Mutations in a nanobody against an actinomycete CBS domain protein

The target was a CBS domain-containing protein from Actinomycetes: MSAAAPTVAEVMLRRPTRHTADITVGAARAALEESPKFHLLLLVHDGVLVGTLDDGDLAAHADEASPARDLASRDGRTVGPAAPADPVRQDMRTTGIRRLAVVDEGMRLLGLLCLTASGSGFCTDDGVDEMRRARRSD

The starting nanobody, numbered sequentially: QVQLQESGGGLVQAGGSLRLSCAASGSHIQYYTVTWYRQAPGKQREWVATMKYGGPPEYASSVEGRFTLSRDNAKNTVYLQMNSLKPEDTAVYYCNLDIFGLNYWGQGTQVTVSS

A model of the two together, with the target as the first chain:
Amino acid sequence: MSAAAPTVAEVMLRRPTRHTADITVGAARAALEESPKFHLLLLVHDGVLVGTLDDGDLAAHADEASPARDLASRDGRTVGPAAPADPVRQDMRTTGIRRLAVVDEGMRLLGLLCLTASGSGFCTDDGVDEMRRARRSD
Amino acid sequence: QVQLQESGGGLVQAGGSLRLSCAASGSHIQYYTVTWYRQAPGKQREWVATMKYGGPPEYASSVEGRFTLSRDNAKNTVYLQMNSLKPEDTAVYYCNLDIFGLNYWGQGTQVTVSS
């Protein structure tokens, strides 16, 4: 007899920072500078994920006034909420993807799946808040 | 590292059958989208069939009713059962695995259907 293994929905961050779909390249770059290097920006319109951006995406183009969504991945870096969490964690480690937007079949944003630095688990809302507070004390 | 290996191709007479395999290492293939494509000489690559996590498999109209997708999770492998083969099915068959928007391809396996 065994407990059911947790799903992505059960381990995801439920209130990730989101950005409007019309964010500029300059504003997107500034948002990433305030976060660890592997941060993922979630571009959302009316609750629907329209794209994601990472440092690599934003390094490619220098026009800071242009829409960042033109550089965004539209459906990459996503995962469904019903997938089992631990196989997804293992595959995130193997692929080098540390953050995934959790979306339903209509691309509605449900949360963010975030791998800990060690890759052995997932970031929690409480753990993320604690790390942010610790960094501010410097 | 994620790697894919197609196998199971060969030469077969029209009306015959083959089963193609797409075996993955470094991932859990069952939770992601696996798509078969094929490319005949001098033609564009065409979509054949797709297996998603959740929901039924989908097939191109040219193969529906003759080709069947299946999966063996213990072997981390997706199969394409191809029945009632026609010379028009002659092509290199490619497996694509979509993990988190990253696309992985195998080297392809040749299927040749003689009349």

All structures and outcomes here were computed, and none was measured.

In the first trial, Gly101Leu was predicted to make binding much weaker. The binder's CDR3 glycine had grazed target Gly76 and Arg77, and the variant had no reliable pose. Perhaps the loop needed glycine's flexibility, or had no room for leucine.

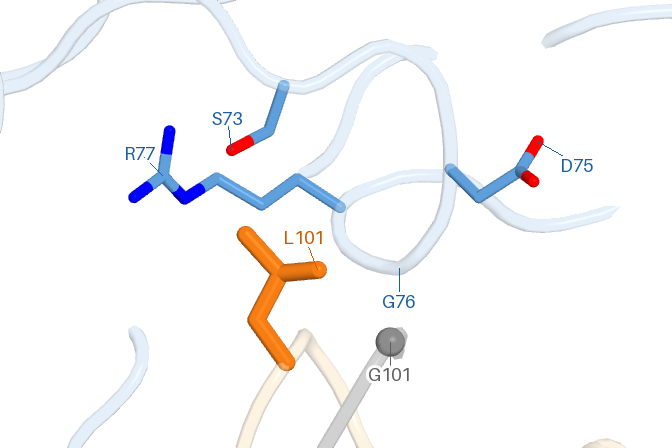
Gly101Leu near target Ser73, Asp75, Gly76 and Arg77, with the old side chain gray, the new one orange and target residues blue. The close-ups each come from a single predicted structure, whose polar contacts are dashed; the text goes by what most predictions agree on, which may be fewer bonds.

Next came Tyr31Arg/Tyr53Leu, for which the predicted call was reduced binding. In CDR1, Tyr31 had rested on target Pro84 and Pro87, whereas arginine reached only Pro87. In CDR2, Leu53 lost the tyrosine's contact with target Ala83. Binder His28 also stopped packing against target Asp91.

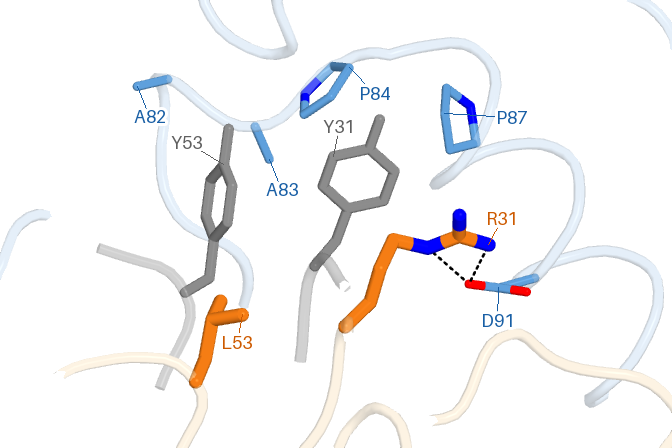
Tyr31Arg/Tyr53Leu with target Ala83, Pro84 and Pro87.

Under Tyr32Phe/Tyr53Gln, the modelled interaction was disfavoured. Phe32 still lay against target Asp91 but lacked the hydroxyl for tyrosine's hydrogen bond. Gln53 let go of target Ala83, and binder Phe100 lost target Val88. Either mutation could have been responsible.

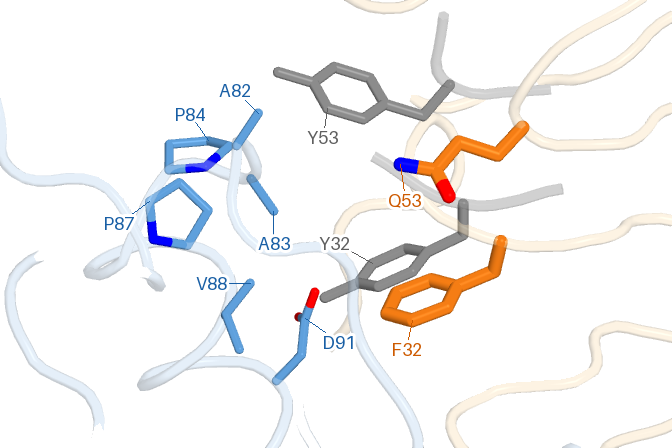
Tyr32Phe/Tyr53Gln with target Ala83, Val88 and Asp91.

The Phe100His variant showed far poorer predicted binding and could not be placed with confidence. This CDR3 phenylalanine had sat among target Val88, Asp91, Met92, Ile97 and Leu100, its backbone hydrogen-bonded to that of target Arg77. A smaller, polar ring probably suited this mostly hydrophobic pocket badly.

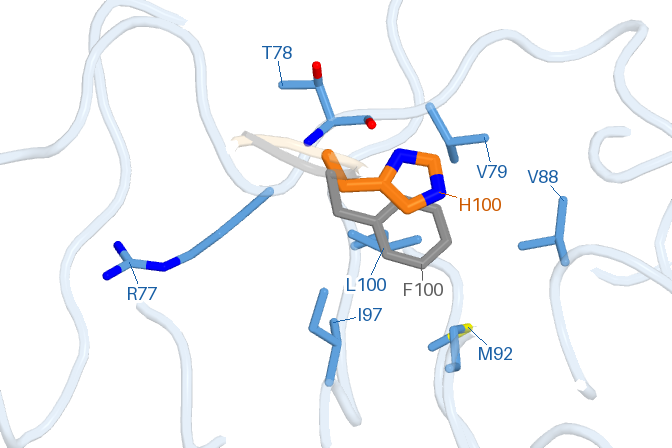
Phe100His among target Val88, Met92, Ile97 and Leu100.

Introducing Ser27His/Phe100Tyr greatly decreased predicted affinity, again leaving no dependable pose. Ser27 in CDR1 had only brushed target Asp91, while tyrosine added a hydroxyl to the ring that filled the pocket. The two effects could not be separated.

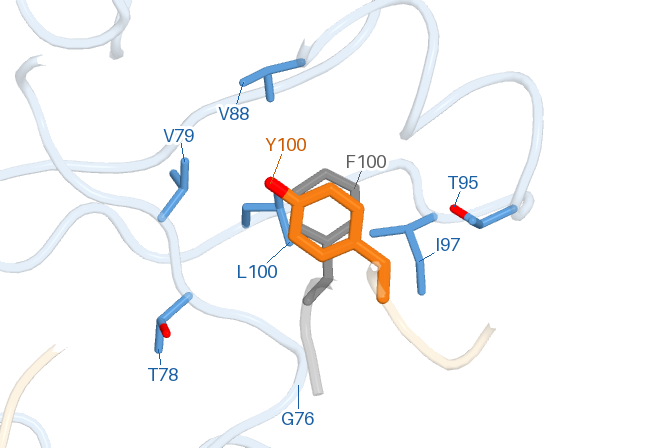
Phe100Tyr among target Val88, Thr95, Ile97 and Leu100.

Following Gly26Lys/Leu102Pro, the binder was expected to bind less tightly. Gly26 in CDR1 had skimmed target Asp91 and Thr94, and lysine skimmed only Asp91. Leu102 in CDR3 had packed against target Thr95 and Ile97, but proline merely grazed Arg77. The pose shifted, trading contacts with target Ala83, Pro87 and Gln90 for a new arrangement along Val79, Gly80 and Ala83.

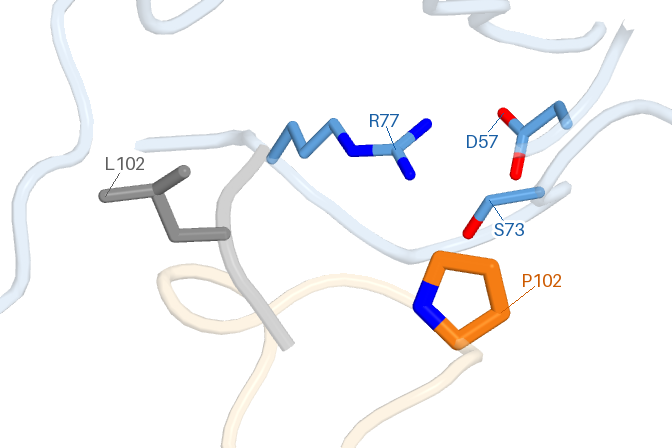
Leu102Pro near target Asp57, Ser73 and Arg77, with the old binder laid onto the new pose.

For His28Ser/Tyr53Phe, the prediction was sharply reduced binding, with no trustworthy pose. His28 in CDR1 had packed against target Pro87, Gln90 and Asp91 and hydrogen-bonded to the last two. Serine was probably too short to do the same, although Phe53, lacking its hydroxyl beside target Ala83, may have contributed.

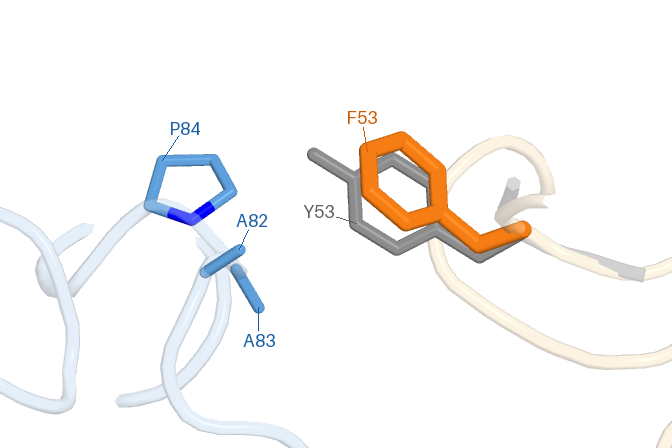
Tyr53Phe near target Ala82, Ala83 and Pro84, with the variant laid onto the earlier pose.

Under Tyr31Ala, the modelled interaction was favoured, and this variant became the running best. Alanine kept target Pro84 and gave up Pro87, which binder Gln30 took over. Binder Lys52 gained a salt bridge to target Glu105 and Tyr53 reached target Gly80, while Leu102 left target Thr95 and Ile97. Removing the bulky ring may have let CDR2 settle closer.

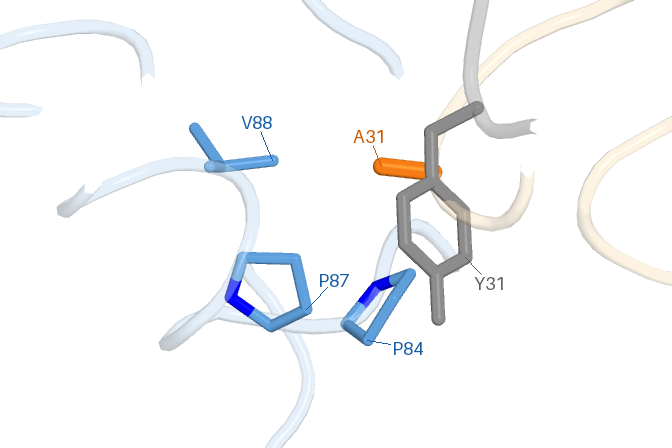
Tyr31Ala with target Pro84, Pro87 and Val88.

The Thr33Pro/Gly55Arg variant showed much better predicted binding, and both mutations were carried forward. Gly55 in CDR2 had made no lasting contact, but arginine formed a second salt bridge to target Glu105. Binder Tyr53 exchanged target Gly80 for Pro84. Position 33 stayed off the target as either residue. The charge pair was the visible gain, though proline might have helped by stiffening CDR1.

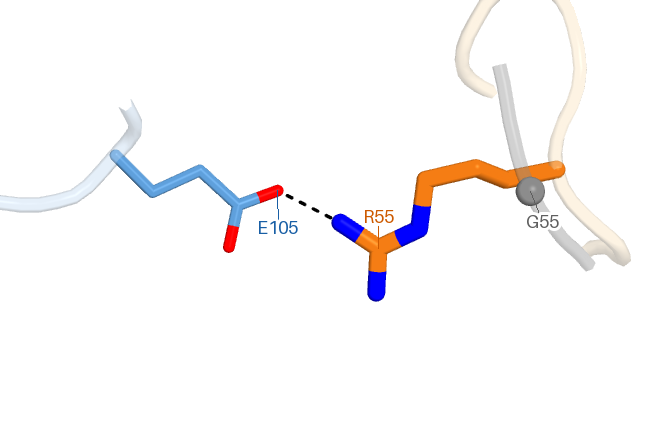
Gly55Arg with target Glu105.

Introducing Tyr53Lys greatly decreased predicted affinity. The tyrosine had covered target Ala82, Ala83 and Pro84, whereas lysine found no stable partner, suggesting that this nonpolar patch suited a broad ring. The pose moved, bringing CDR3 onto target Thr95 and Ile97 but breaking the Lys52 salt bridge and the packing of binder Gln30 and Ala31.

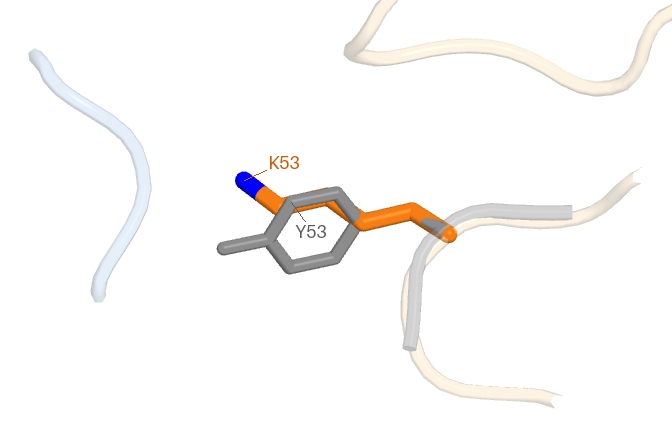
Tyr53Lys, with the old binder laid onto the new pose.

Following Ile99Leu/Leu102Phe, the binder was expected to bind more tightly, and it became the running best. In CDR3, Leu99 lightly touched target Asp91 and Thr95, where isoleucine had made no consistent contact. Leu102 had by then been lying on target Asp75 and Gly76, and phenylalanine spanned Gly76, Arg77 and Ile97. These gains apparently outweighed losing binder Gln30's contact with target Pro87 and binder Gly101's backbone hydrogen bond to target Gly76.

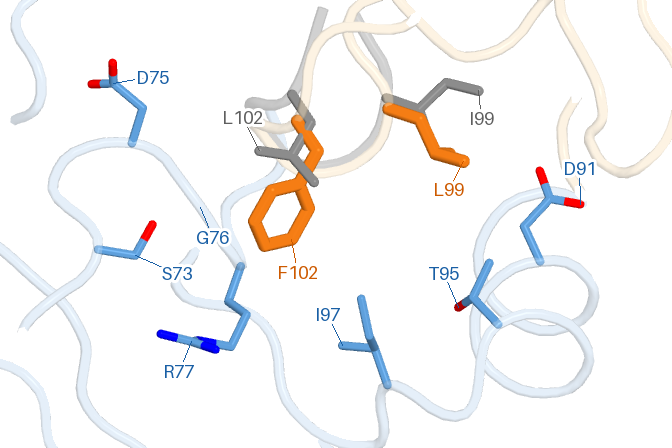
Ile99Leu/Leu102Phe with target Gly76, Arg77, Asp91, Thr95 and Ile97.

With Gly26Ala/Leu99Ile, the predicted call was reduced binding. Ala26 still brushed target Asp91 but no longer Thr94, and Ile99 lost leucine's light touch on target Asp91 and Thr95. Such small contact changes did not settle which mutation mattered.

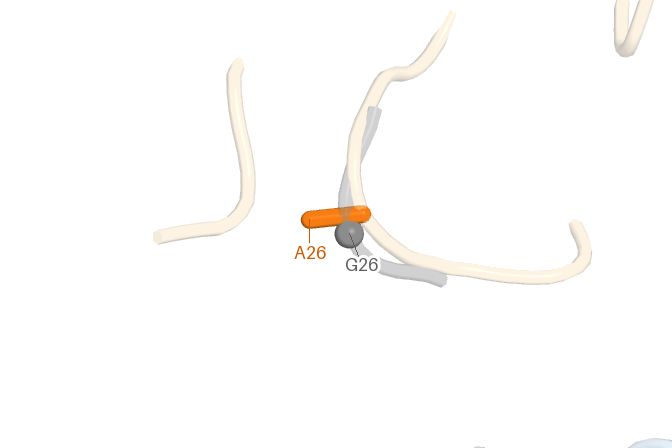
Close-up of Gly26Ala.

Under Leu99Ile/Phe100Tyr, the modelled interaction was strongly disfavoured. Ile99 again drew away from the target. Tyr100 hydrogen-bonded to the backbone of target Met92 and added contacts with Gly76, but lost phenylalanine's packing on Val88, Asp91 and Met92. Binder Tyr32 also lost target Val88, and Phe102 lost target Arg77. The hydroxyl may have displaced the ring, although Phe100Tyr was never tried alone.

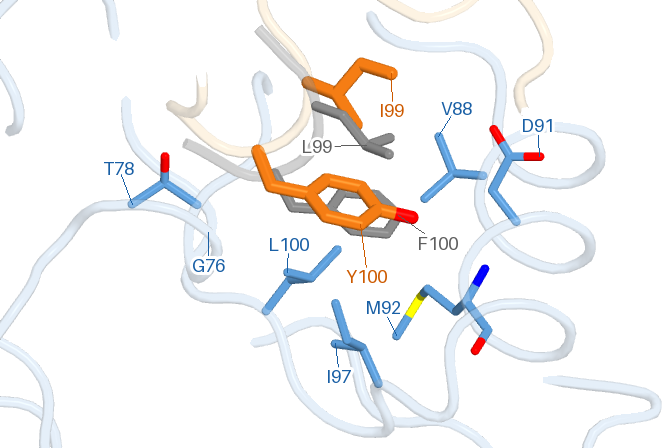
Leu99Ile/Phe100Tyr with target Gly76, Val88, Asp91, Met92 and Ile97.

The Gly26Ser variant showed far poorer predicted binding and had no credible pose. Glycine's faint contacts with target Asp91 and Thr94 hardly explained this. Since the lysine and alanine variants had also fared worse, albeit with other mutations, CDR1 may have needed a backbone shape that glycine adopts most easily.

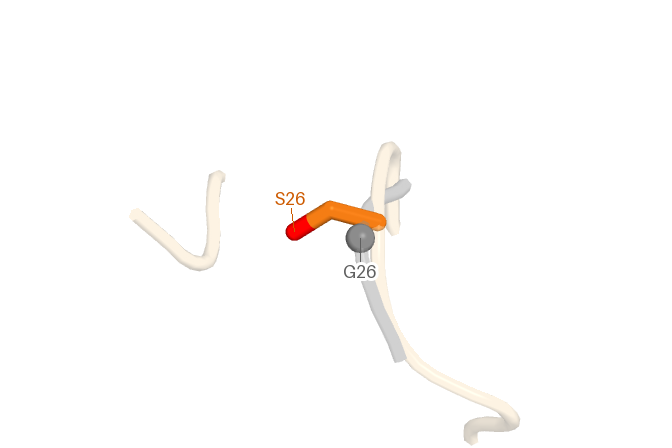
Gly26Ser, with the variant laid onto the earlier pose.

Introducing Ala31Tyr greatly decreased predicted affinity. The restored tyrosine kept alanine's contact with target Pro84 and added Pro87, so the contacts did not account for the drop. It did agree with the earlier preference for alanine here.

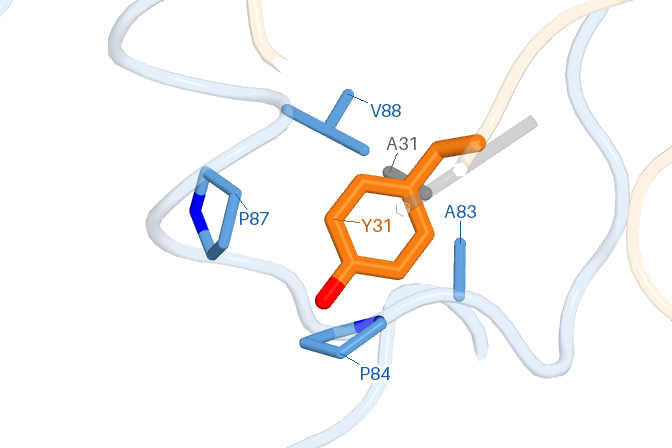
Ala31Tyr with target Ala83, Pro84, Pro87 and Val88.

The best design overall carried Tyr31Ala/Thr33Pro/Gly55Arg/Ile99Leu/Leu102Phe. It was predicted to bind far better than the start, with a confidently modelled interface.

Its sequence was: QVQLQESGGGLVQAGGSLRLSCAASGSHIQAYPVTWYRQAPGKQREWVATMKYGRPPEYASSVEGRFTLSRDNAKNTVYLQMNSLKPEDTAVYYCNLDLFGFNYWGQGTQVTVSS

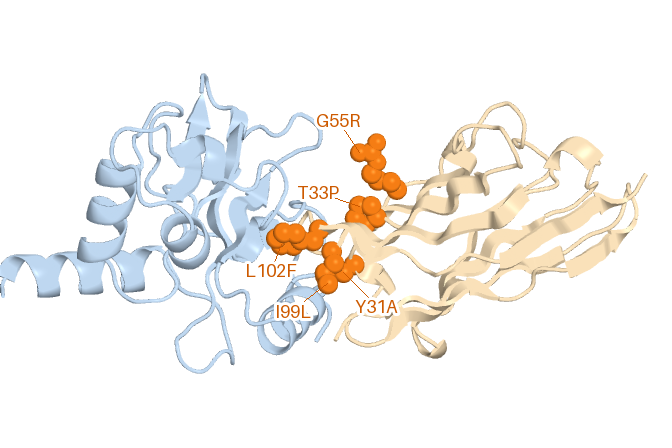
The final complex, with the target pale blue, the binder pale orange and the side chains that differ from the start as orange spheres.

The predictions favoured a binder with Phe100 in the pocket of target Val88, Met92, Ile97 and Leu100, its backbone paired with target Arg77 and Thr78. Beside it, they favoured the binder's Leu99 together with an aromatic Phe102 over target Gly76, Arg77 and Ile97. The target helix was held by hydrogen-bonding rings, His28 to Gln90 and Asp91, and Tyr32 to Asp91. In CDR2, the preferred arrangement was Tyr53 across target Ala82 to Pro84, with positively charged Lys52 and Arg55 at target Glu105, the arginine having arrived together with binder Pro33.

On the binder, the predictions argued for keeping glycine at 26 and 101 and a small side chain at 31. They argued against a polar ring at 100 and against replacing Tyr53 with lysine. Every variant that replaced His28 or Tyr32 also fared worse, though each carried a second mutation.